# Reading an antibody interface on CopZ

The starting design is an antibody Fv, with paired heavy-chain and light-chain variable domains, set against the copper resistance protein CopZ from Gemmatimonadota.

Target: MERITLKVSGMSCGHCVQAVRKAITAVEGATLEQLAIGSATVAYDPSRTTVGALIEAVGDAGYDAQEVT

Starting design: VH: QVQLVQSGAEVKKPGSSVKVSCKASGGSFGASQVSWVRQAPGQGLEWMGWIVPIFGKTNYAQKFQGRVIITADESSNTAYMELNSLKSEDTAVYYCAKRVPTYIYSGGYYVYISDTIWGQGTMVTVSS VL: DIVLTQTPLSLPVSLGDQASISCRSSQSLLSSNGNTYLHWYLQKPGQSPKLLIYKVSYRLSGVPDRFSGSGSGTDFTLKISRVEAEDLGVYFCSQSIPSRRQTFGAGTKLELK

Structure prediction before any mutation:
Amino acid sequence: MERITLKVSGMSCGHCVQAVRKAITAVEGATLEQLAIGSATVAYDPSRTTVGALIEAVGDAGYDAQEVT
Amino acid sequence: QVQLVQSGAEVKKPGSSVKVSCKASGGSFGASQVSWVRQAPGQGLEWMGWIVPIFGKTNYAQKFQGRVIITADESSNTAYMELNSLKSEDTAVYYCAKRVPTYIYSGGYYVYISDTIWGQGTMVTVSS
Amino acid sequence: DIVLTQTPLSLPVSLGDQASISCRSSQSLLSSNGNTYLHWYLQKPGQSPKLLIYKVSYRLSGVPDRFSGSGSGTDFTLKISRVEAEDLGVYFCSQSIPSRRQTFGAGTKLELK
Repeated sequence: MERITLKVSGMSCGHCVQAVRKAITAVEGATLEQLAIGSATVAYDPSRTTVGALIEAVGDAGYDAQEVT
Repeated sequence: QVQLVQSGAEVKKPGSSVKVSCKASGGSFGASQVSWVRQAPGQGLEWMGWIVPIFGKTNYAQKFQGRVIITADESSNTAYMELNSLKSEDTAVYYCAKRVPTYIYSGGYYVYISDTIWGQGTMVTVSS
Repeated sequence: DIVLTQTPLSLPVSLGDQASISCRSSQSLLSSNGNTYLHWYLQKPGQSPKLLIYKVSYRLSGVPDRFSGSGSGTDFTLKISRVEAEDLGVYFCSQSIPSRRQTFGAGTKLELK
């Protein structure tokens, strides 16, 4: 398991948080550990998924995600 | 596998409204945005807007702002596009489209990408 | 809104020819996350559009390797190395930068001479 923090642009309310939560939890091999306005911390199995997959899932929900580092 | 099934063709008079439905079957919309795109006969694709069904957030193309209302009913897996004050220029096929996650093999490894699936289209004819 | 300009609008070919379609964006399609959100669709007569290439160069499953996408920033190209009859139709480029309004190019009709 590896851990990553995503910066998520455009989150301004609780509904935005719920949408991002649902997007991340749908990615196989990923576990959402923390979620706040503008930020998500995700644990993931690198043999099952990637940071790119997490970014795509959040993008499909209408929010721009960027790896923090 | 999710399929998008749209409501049937409609014939409308100028000044009226149309509401086209798009039902997801074989799965749900999830957290992904659902777009509406139209195509006039012999013309290109024109994006109208999207909705994120889980909470109803919308984004409309500038051209349609004030005339289009995109809604969704998450419990029935159905999205709707309503276009008001119809004109003959609104004669087109109206499509719904949804992002679908998939894996592809590229450059020696699997890559997670977002495919797009499309409904069959709904012909809306506006004529006097 | 981001304007996508396709050239040519019509591309007559013979089967077996190489085809090249250009898409130019009014703004960079490179996001701060390093992704470039430029895609290619094919629409055959009487059908819904189908995604061929995602994010410049990723071919979808079932898309033959004679299709290739390239480019960066504002200039993008779709190439077909040897055109087959099943490749005929209208090709659209599209951008889908997250949280922005999506746009399409005007389309390029690939047709027999």

Numbering runs sequentially along each chain. Heavy-chain CDR-H1 and CDR-H2 lie against the target helix bearing H15, A19 and K22. CDR-H3 and light-chain Y54 and K55 meet the helix bearing the target's acidic E56 and D60, while CDR-L1 reaches its strand from D64 to Q66.

All structures and binding effects here are model predictions, and experiments might show otherwise. Each step makes one substitution in the parent, the best design so far.

## CDR-L1 and CDR-H2

Is light-chain S31L bad news for binding? Yes, predicted binding suffers. This CDR-L1 serine hydrogen-bonds to the target's D64, which leucine's side chain cannot do. The variant has no reliable pose, so blaming that bond is only an inference. The parent stays.

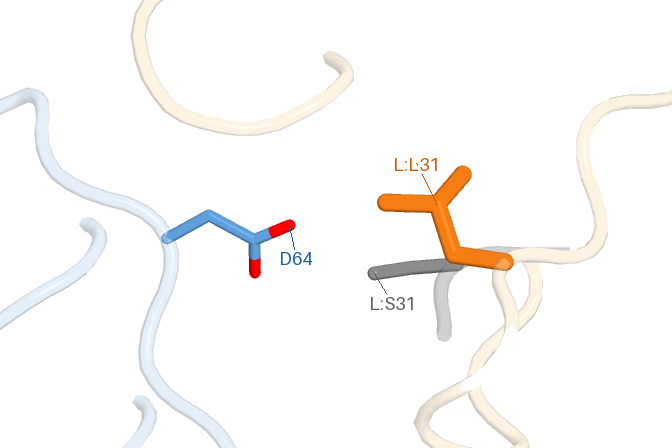
Light-chain S31L near D64, with the variant overlaid on the parent's pose, the old side chain gray, the new one orange and target residues blue. In every panel, a dashed line is a polar contact in that particular model; some don't hold up in repeat predictions, and the text doesn't count them.

Does binding go down with heavy-chain F55D? No, it is predicted to rise. In CDR-H2, phenylalanine packs against the target's H15 and A19. Aspartate keeps the H15 contact and trades A19 for a hydrogen bond to the target's Y63. A polar partner for that tyrosine seems more useful than a hydrophobic ring, and F55D joins the parent.

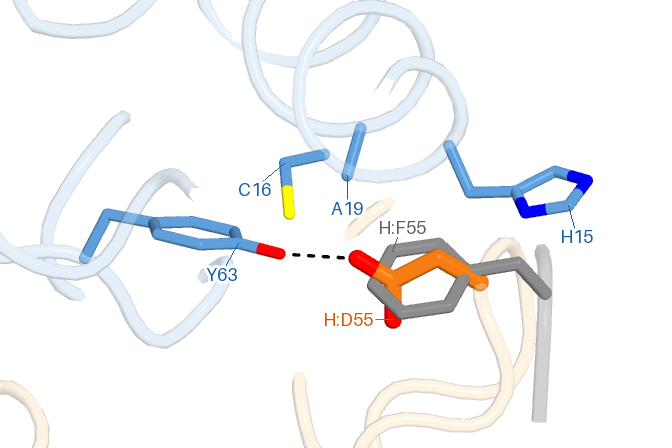
Heavy-chain F55D with target residues H15, C16, A19 and Y63.

## Around the target's acidic helix

Should we worry that heavy-chain Q33R might wreck binding? No, predicted binding is about the same. This CDR-H1 residue bonds backbone to backbone with the target's D60, and arginine does likewise while adding contact with A61 and G62. Light-chain S99 gains a hydrogen bond to target D64, but heavy-chain V52 leaves target A61. A main-chain bond plausibly explains the tolerance. The parent is unchanged.

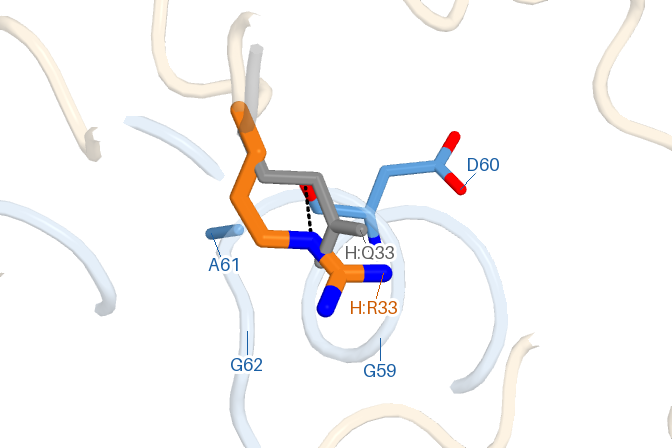
Heavy-chain Q33R with target residues G59, D60, A61 and G62.

How would heavy-chain Y103N change the interaction? It likely makes little difference. In the parent, this CDR-H3 tyrosine only grazes the target's T49, and asparagine finds no lasting partner. There seems to be little to lose here, and Y103 stays.

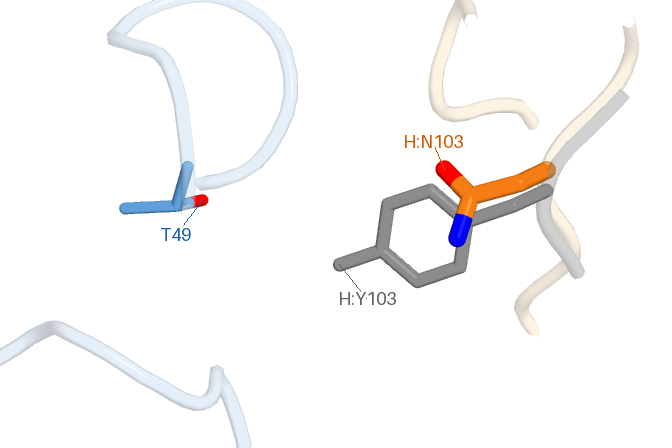
Heavy-chain Y103N with target residue T49.

What is the impact of heavy-chain S114I? Predicted binding strength decreases. The CDR-H3 serine hydrogen-bonds to the target's D60, whereas isoleucine merely rests against it. Heavy-chain S32 picks up a bond to D60, but light-chain N33 loses its hold on target A65 and Q66. A branched hydrocarbon probably suits the carboxylate poorly, so serine remains.

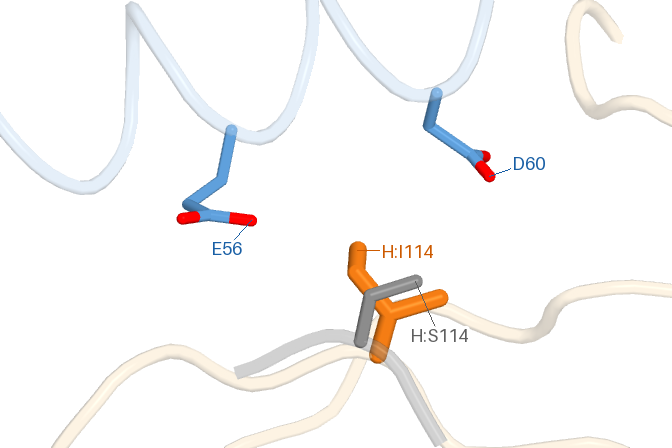
Heavy-chain S114I with target residues E56 and D60.

Is heavy-chain Y112R a downgrade from the parent? No, it is a predicted upgrade. The CDR-H3 tyrosine lies against the target's A53 and E56. Arginine keeps both, adds A57 and forms a salt bridge with D60, so its long stem and positive tip appear well matched to this helix.

Elsewhere, heavy-chain V52 moves from target A61 to Y63, heavy-chain D55 reaches target C16, and light-chain S99 gains a backbone bond with target G62. Y112R is carried forward.

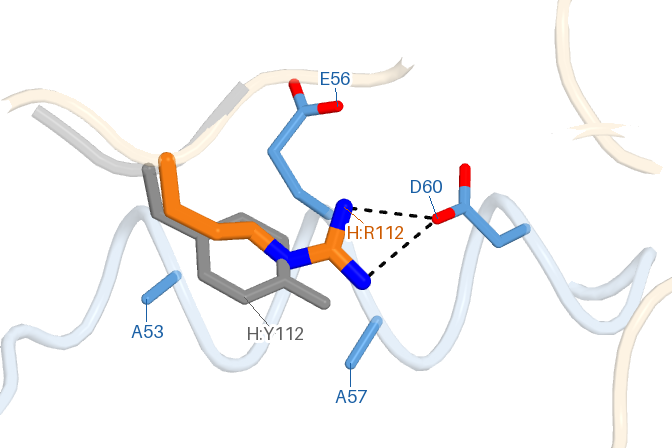
Heavy-chain Y112R with target residues A53, E56, A57 and D60.

Is heavy-chain P101R bad news? Yes, predicted binding suffers badly. The CDR-H3 proline brushes the target's D60, and arginine only skims A53, E56, A57 and D60. Meanwhile, heavy-chain R99 loses its salt bridge to D60, R112 its contact with E56, and V52 its contact with target Y63. Proline may hold the loop in a shape that positions the existing arginines, and it stays.

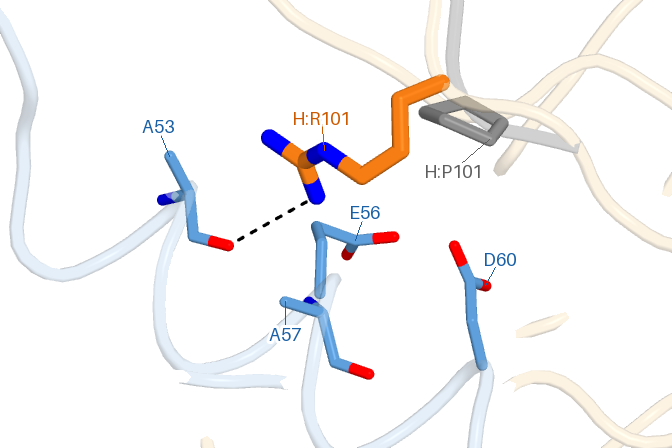
Heavy-chain P101R with target residues A53, E56, A57 and D60.

## CDR-L3 and CDR-H3

Does light-chain S99N lower binding? No, it is expected to raise it. At this CDR-L3 position, serine and asparagine make the same backbone-to-backbone hydrogen bond with the target's G62, so the contacts do not explain the gain. S99N enters the parent.

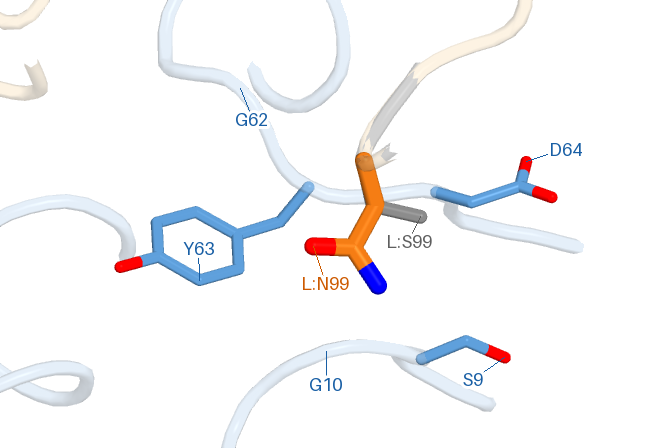
Light-chain S99N with target residues S9, G10, G62, Y63 and D64.

Is heavy-chain P101R a worry in this updated parent? Yes, binding is again predicted to worsen sharply. Proline still has only glancing contact with the target's D60, and the arginine variant cannot be placed with confidence. This fits a structural role for the proline, which is retained.

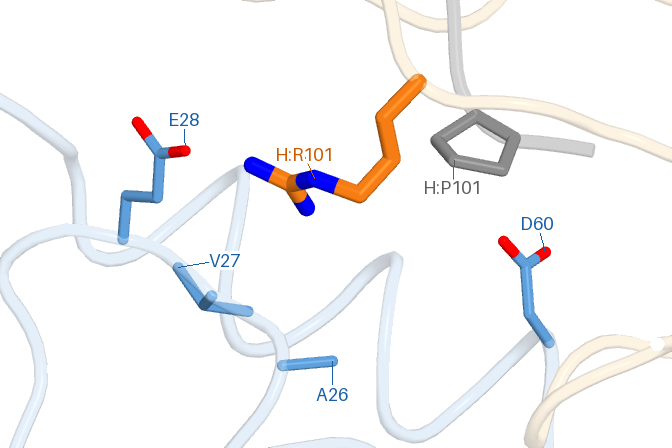
Heavy-chain P101R with target residues A26, V27, E28 and D60.

How would heavy-chain S114A affect the interaction? It would greatly weaken it, by prediction. Alanine lacks the hydroxyl that bonds to the target's D60 and hardly reaches that residue. Light-chain S31 also loses its bond to target D64, although light-chain N33 gains contact with target I55. Small size alone does not seem sufficient, and serine stays.

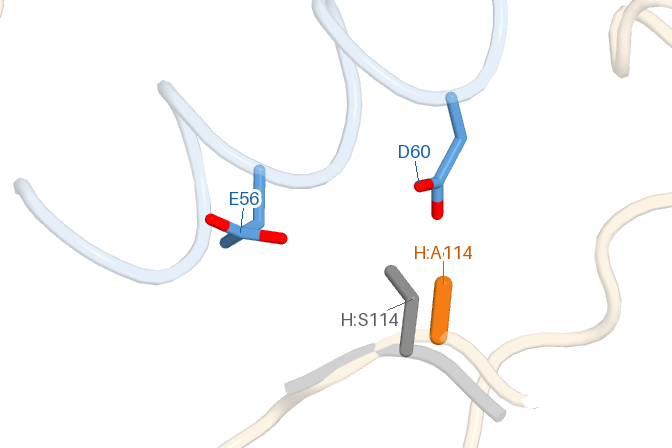
Heavy-chain S114A with target residues E56 and D60.

## The CDR1 loops

What does heavy-chain G30A do to binding strength? The predicted strength falls. The CDR-H1 glycine just brushes the target's K22, and alanine packs against it. However, heavy-chain A31 loses target A23 and heavy-chain I54 loses K22. The new contact may come at its neighbors' expense, and the parent keeps glycine.

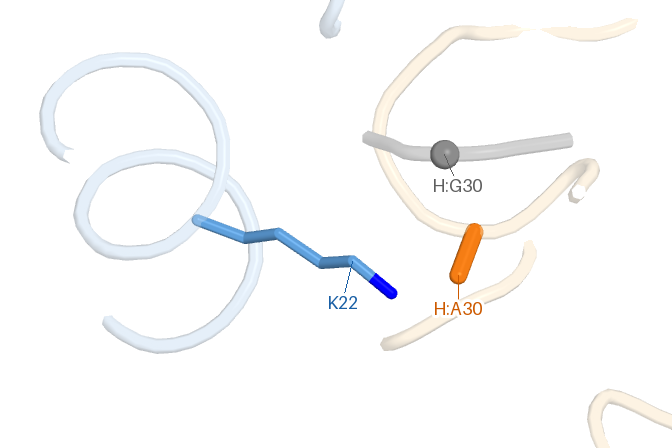
Heavy-chain G30A with target residue K22.

Should light-chain N35D be considered a downgrade? Yes, a large one in the prediction. The CDR-L1 asparagine lightly touches the target's I55 and E56. Aspartate puts a negative charge beside E56, suggesting repulsion. Heavy-chain contacts also rearrange, with V52 slipping from target Y63 to A61 and D55 losing target C16. Asparagine remains.

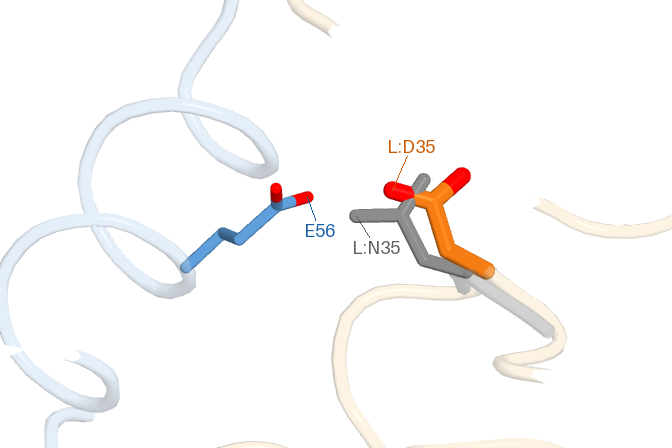
Light-chain N35D near target E56, with the parent overlaid on the new pose.

## The heavy-chain loops

Is heavy-chain S114Y bad news for binding? Yes, the predicted loss is large. Tyrosine lies against the target's E56 and D60 without serine's hydrogen bond to D60. Heavy-chain S32 bonds to D60 instead, while heavy-chain V52, D55 and K57 lose target Y63, C16 and G10, respectively. The ring probably takes too much room, and it is not adopted.

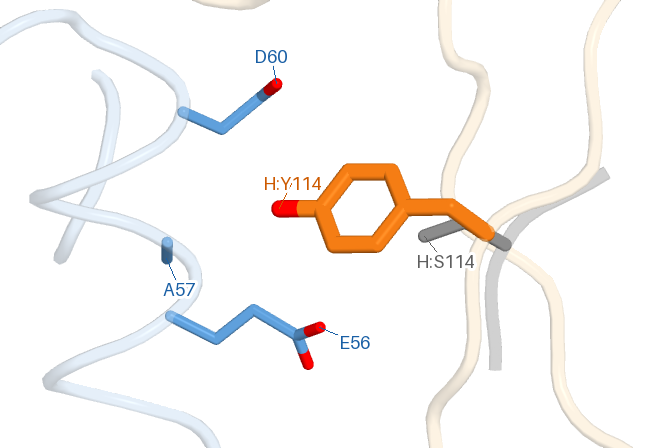
Heavy-chain S114Y near target E56, A57 and D60, with the parent overlaid on the new pose.

Does binding go down with heavy-chain V52E? Yes, it is predicted to drop steeply. This CDR-H2 valine packs against the target's Y63, while the glutamate variant has no dependable pose. A longer, charged side chain may be costly at a nonpolar contact. Valine stays.

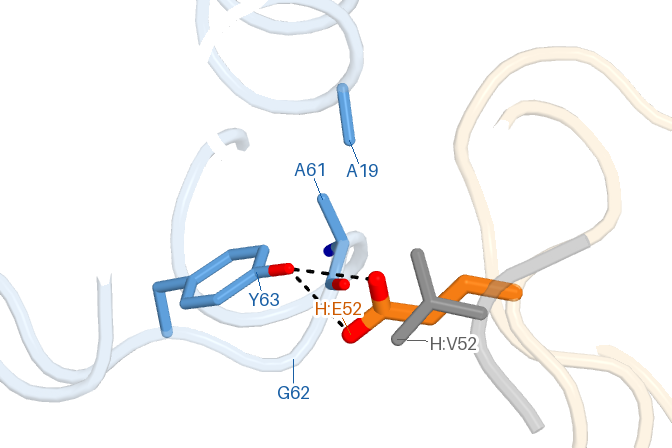
Heavy-chain V52E with target residues A19, A61, G62 and Y63.

Might heavy-chain G30D wreck binding? No, it seems to leave predicted binding alone. Like glycine, aspartate only grazes the target's K22, and no salt bridge appears. Glycine is therefore not strictly required, and alanine's trouble is unlikely to be size alone. The parent stands.

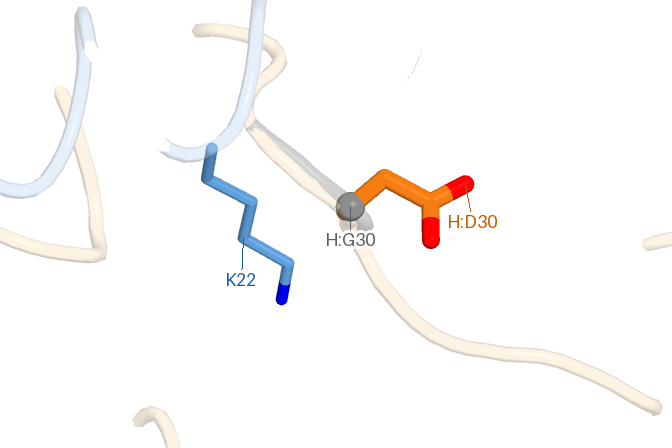
Heavy-chain G30D with target residue K22.

How would heavy-chain S114N change the interaction? It is expected to weaken it greatly. Asparagine preserves the hydrogen bond to the target's D60, but the pose shifts, and heavy-chain V52 and D55 lose target Y63 and C16. Taken with isoleucine, alanine and tyrosine, this suggests the site needs both a hydrogen-bond donor and serine's short reach. Serine is kept.

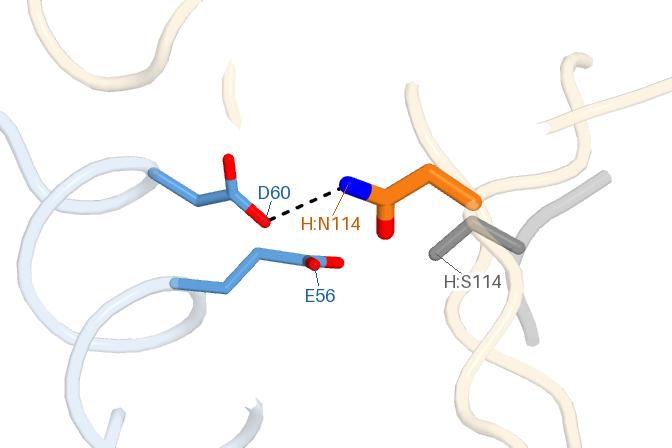
Heavy-chain S114N near target E56 and D60, with the parent overlaid on the new pose.

## CDR-L1 and the target's strand

What is the impact of light-chain S32T? Predicted binding strength is essentially unaffected. Both residues offer a hydroxyl and hydrogen-bond to the target's Q66. Light-chain S31 loses its bond to target D64 without evident cost, so that bond alone may not explain the S31L result. The parent is retained.

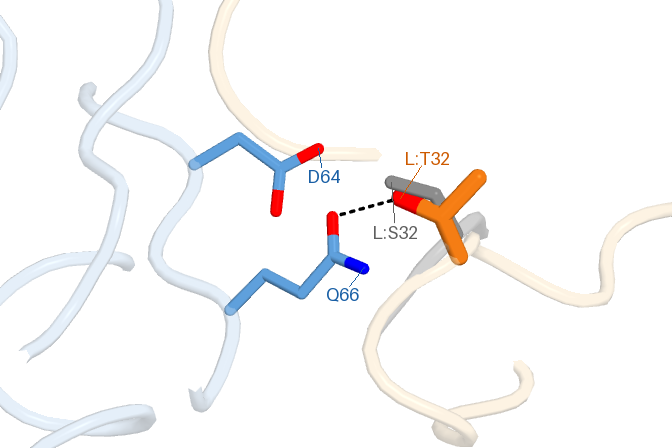
Light-chain S32T with target residues D64 and Q66.

## The resulting interface

The best design carries heavy-chain F55D and Y112R and light-chain S99N. It is predicted to bind far better than the start, with a confidently modelled interface.

Final design: VH: QVQLVQSGAEVKKPGSSVKVSCKASGGSFGASQVSWVRQAPGQGLEWMGWIVPIDGKTNYAQKFQGRVIITADESSNTAYMELNSLKSEDTAVYYCAKRVPTYIYSGGYYVRISDTIWGQGTMVTVSS VL: DIVLTQTPLSLPVSLGDQASISCRSSQSLLSSNGNTYLHWYLQKPGQSPKLLIYKVSYRLSGVPDRFSGSGSGTDFTLKISRVEAEDLGVYFCSQSIPNRRQTFGAGTKLELK

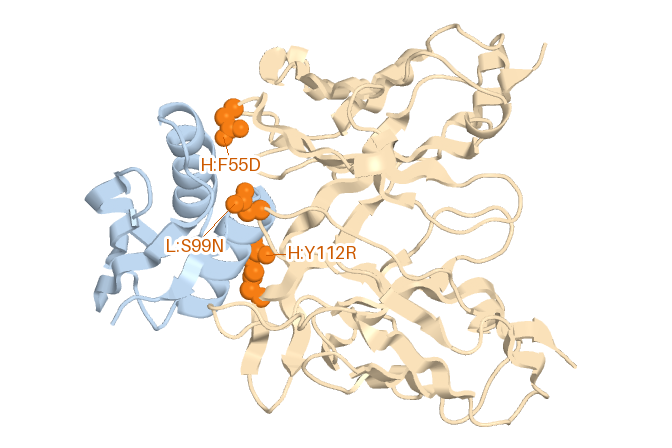
The final complex, with the target pale blue, the binder pale orange and side chains that differ from the start as orange spheres.

## What CopZ wants from a binder

At the target's acidic helix, the predictions favor well-placed positive charges and a small hydroxyl. Heavy-chain R99, R112 and S114 meet D60, while light-chain Y54 and K55 meet E56. Around the target's Y63, they favor compact, nonpolar heavy-chain V52 and an aspartate at heavy-chain 55.

The target's K22 is held by heavy-chain A31, I54 and E74, the last through a salt bridge. Its strand from D64 to Q66 takes small polar residues at light-chain 31 to 33, and asparagine is preferred over serine at light-chain 99.

The predictions argue against replacing heavy-chain S114, or introducing arginine at heavy-chain 101, alanine at heavy-chain 30 or leucine at light-chain 31. They also disfavor acids at heavy-chain 52 and light-chain 35. Added charge appears to help only where it finds a partner without unsettling the surrounding contacts.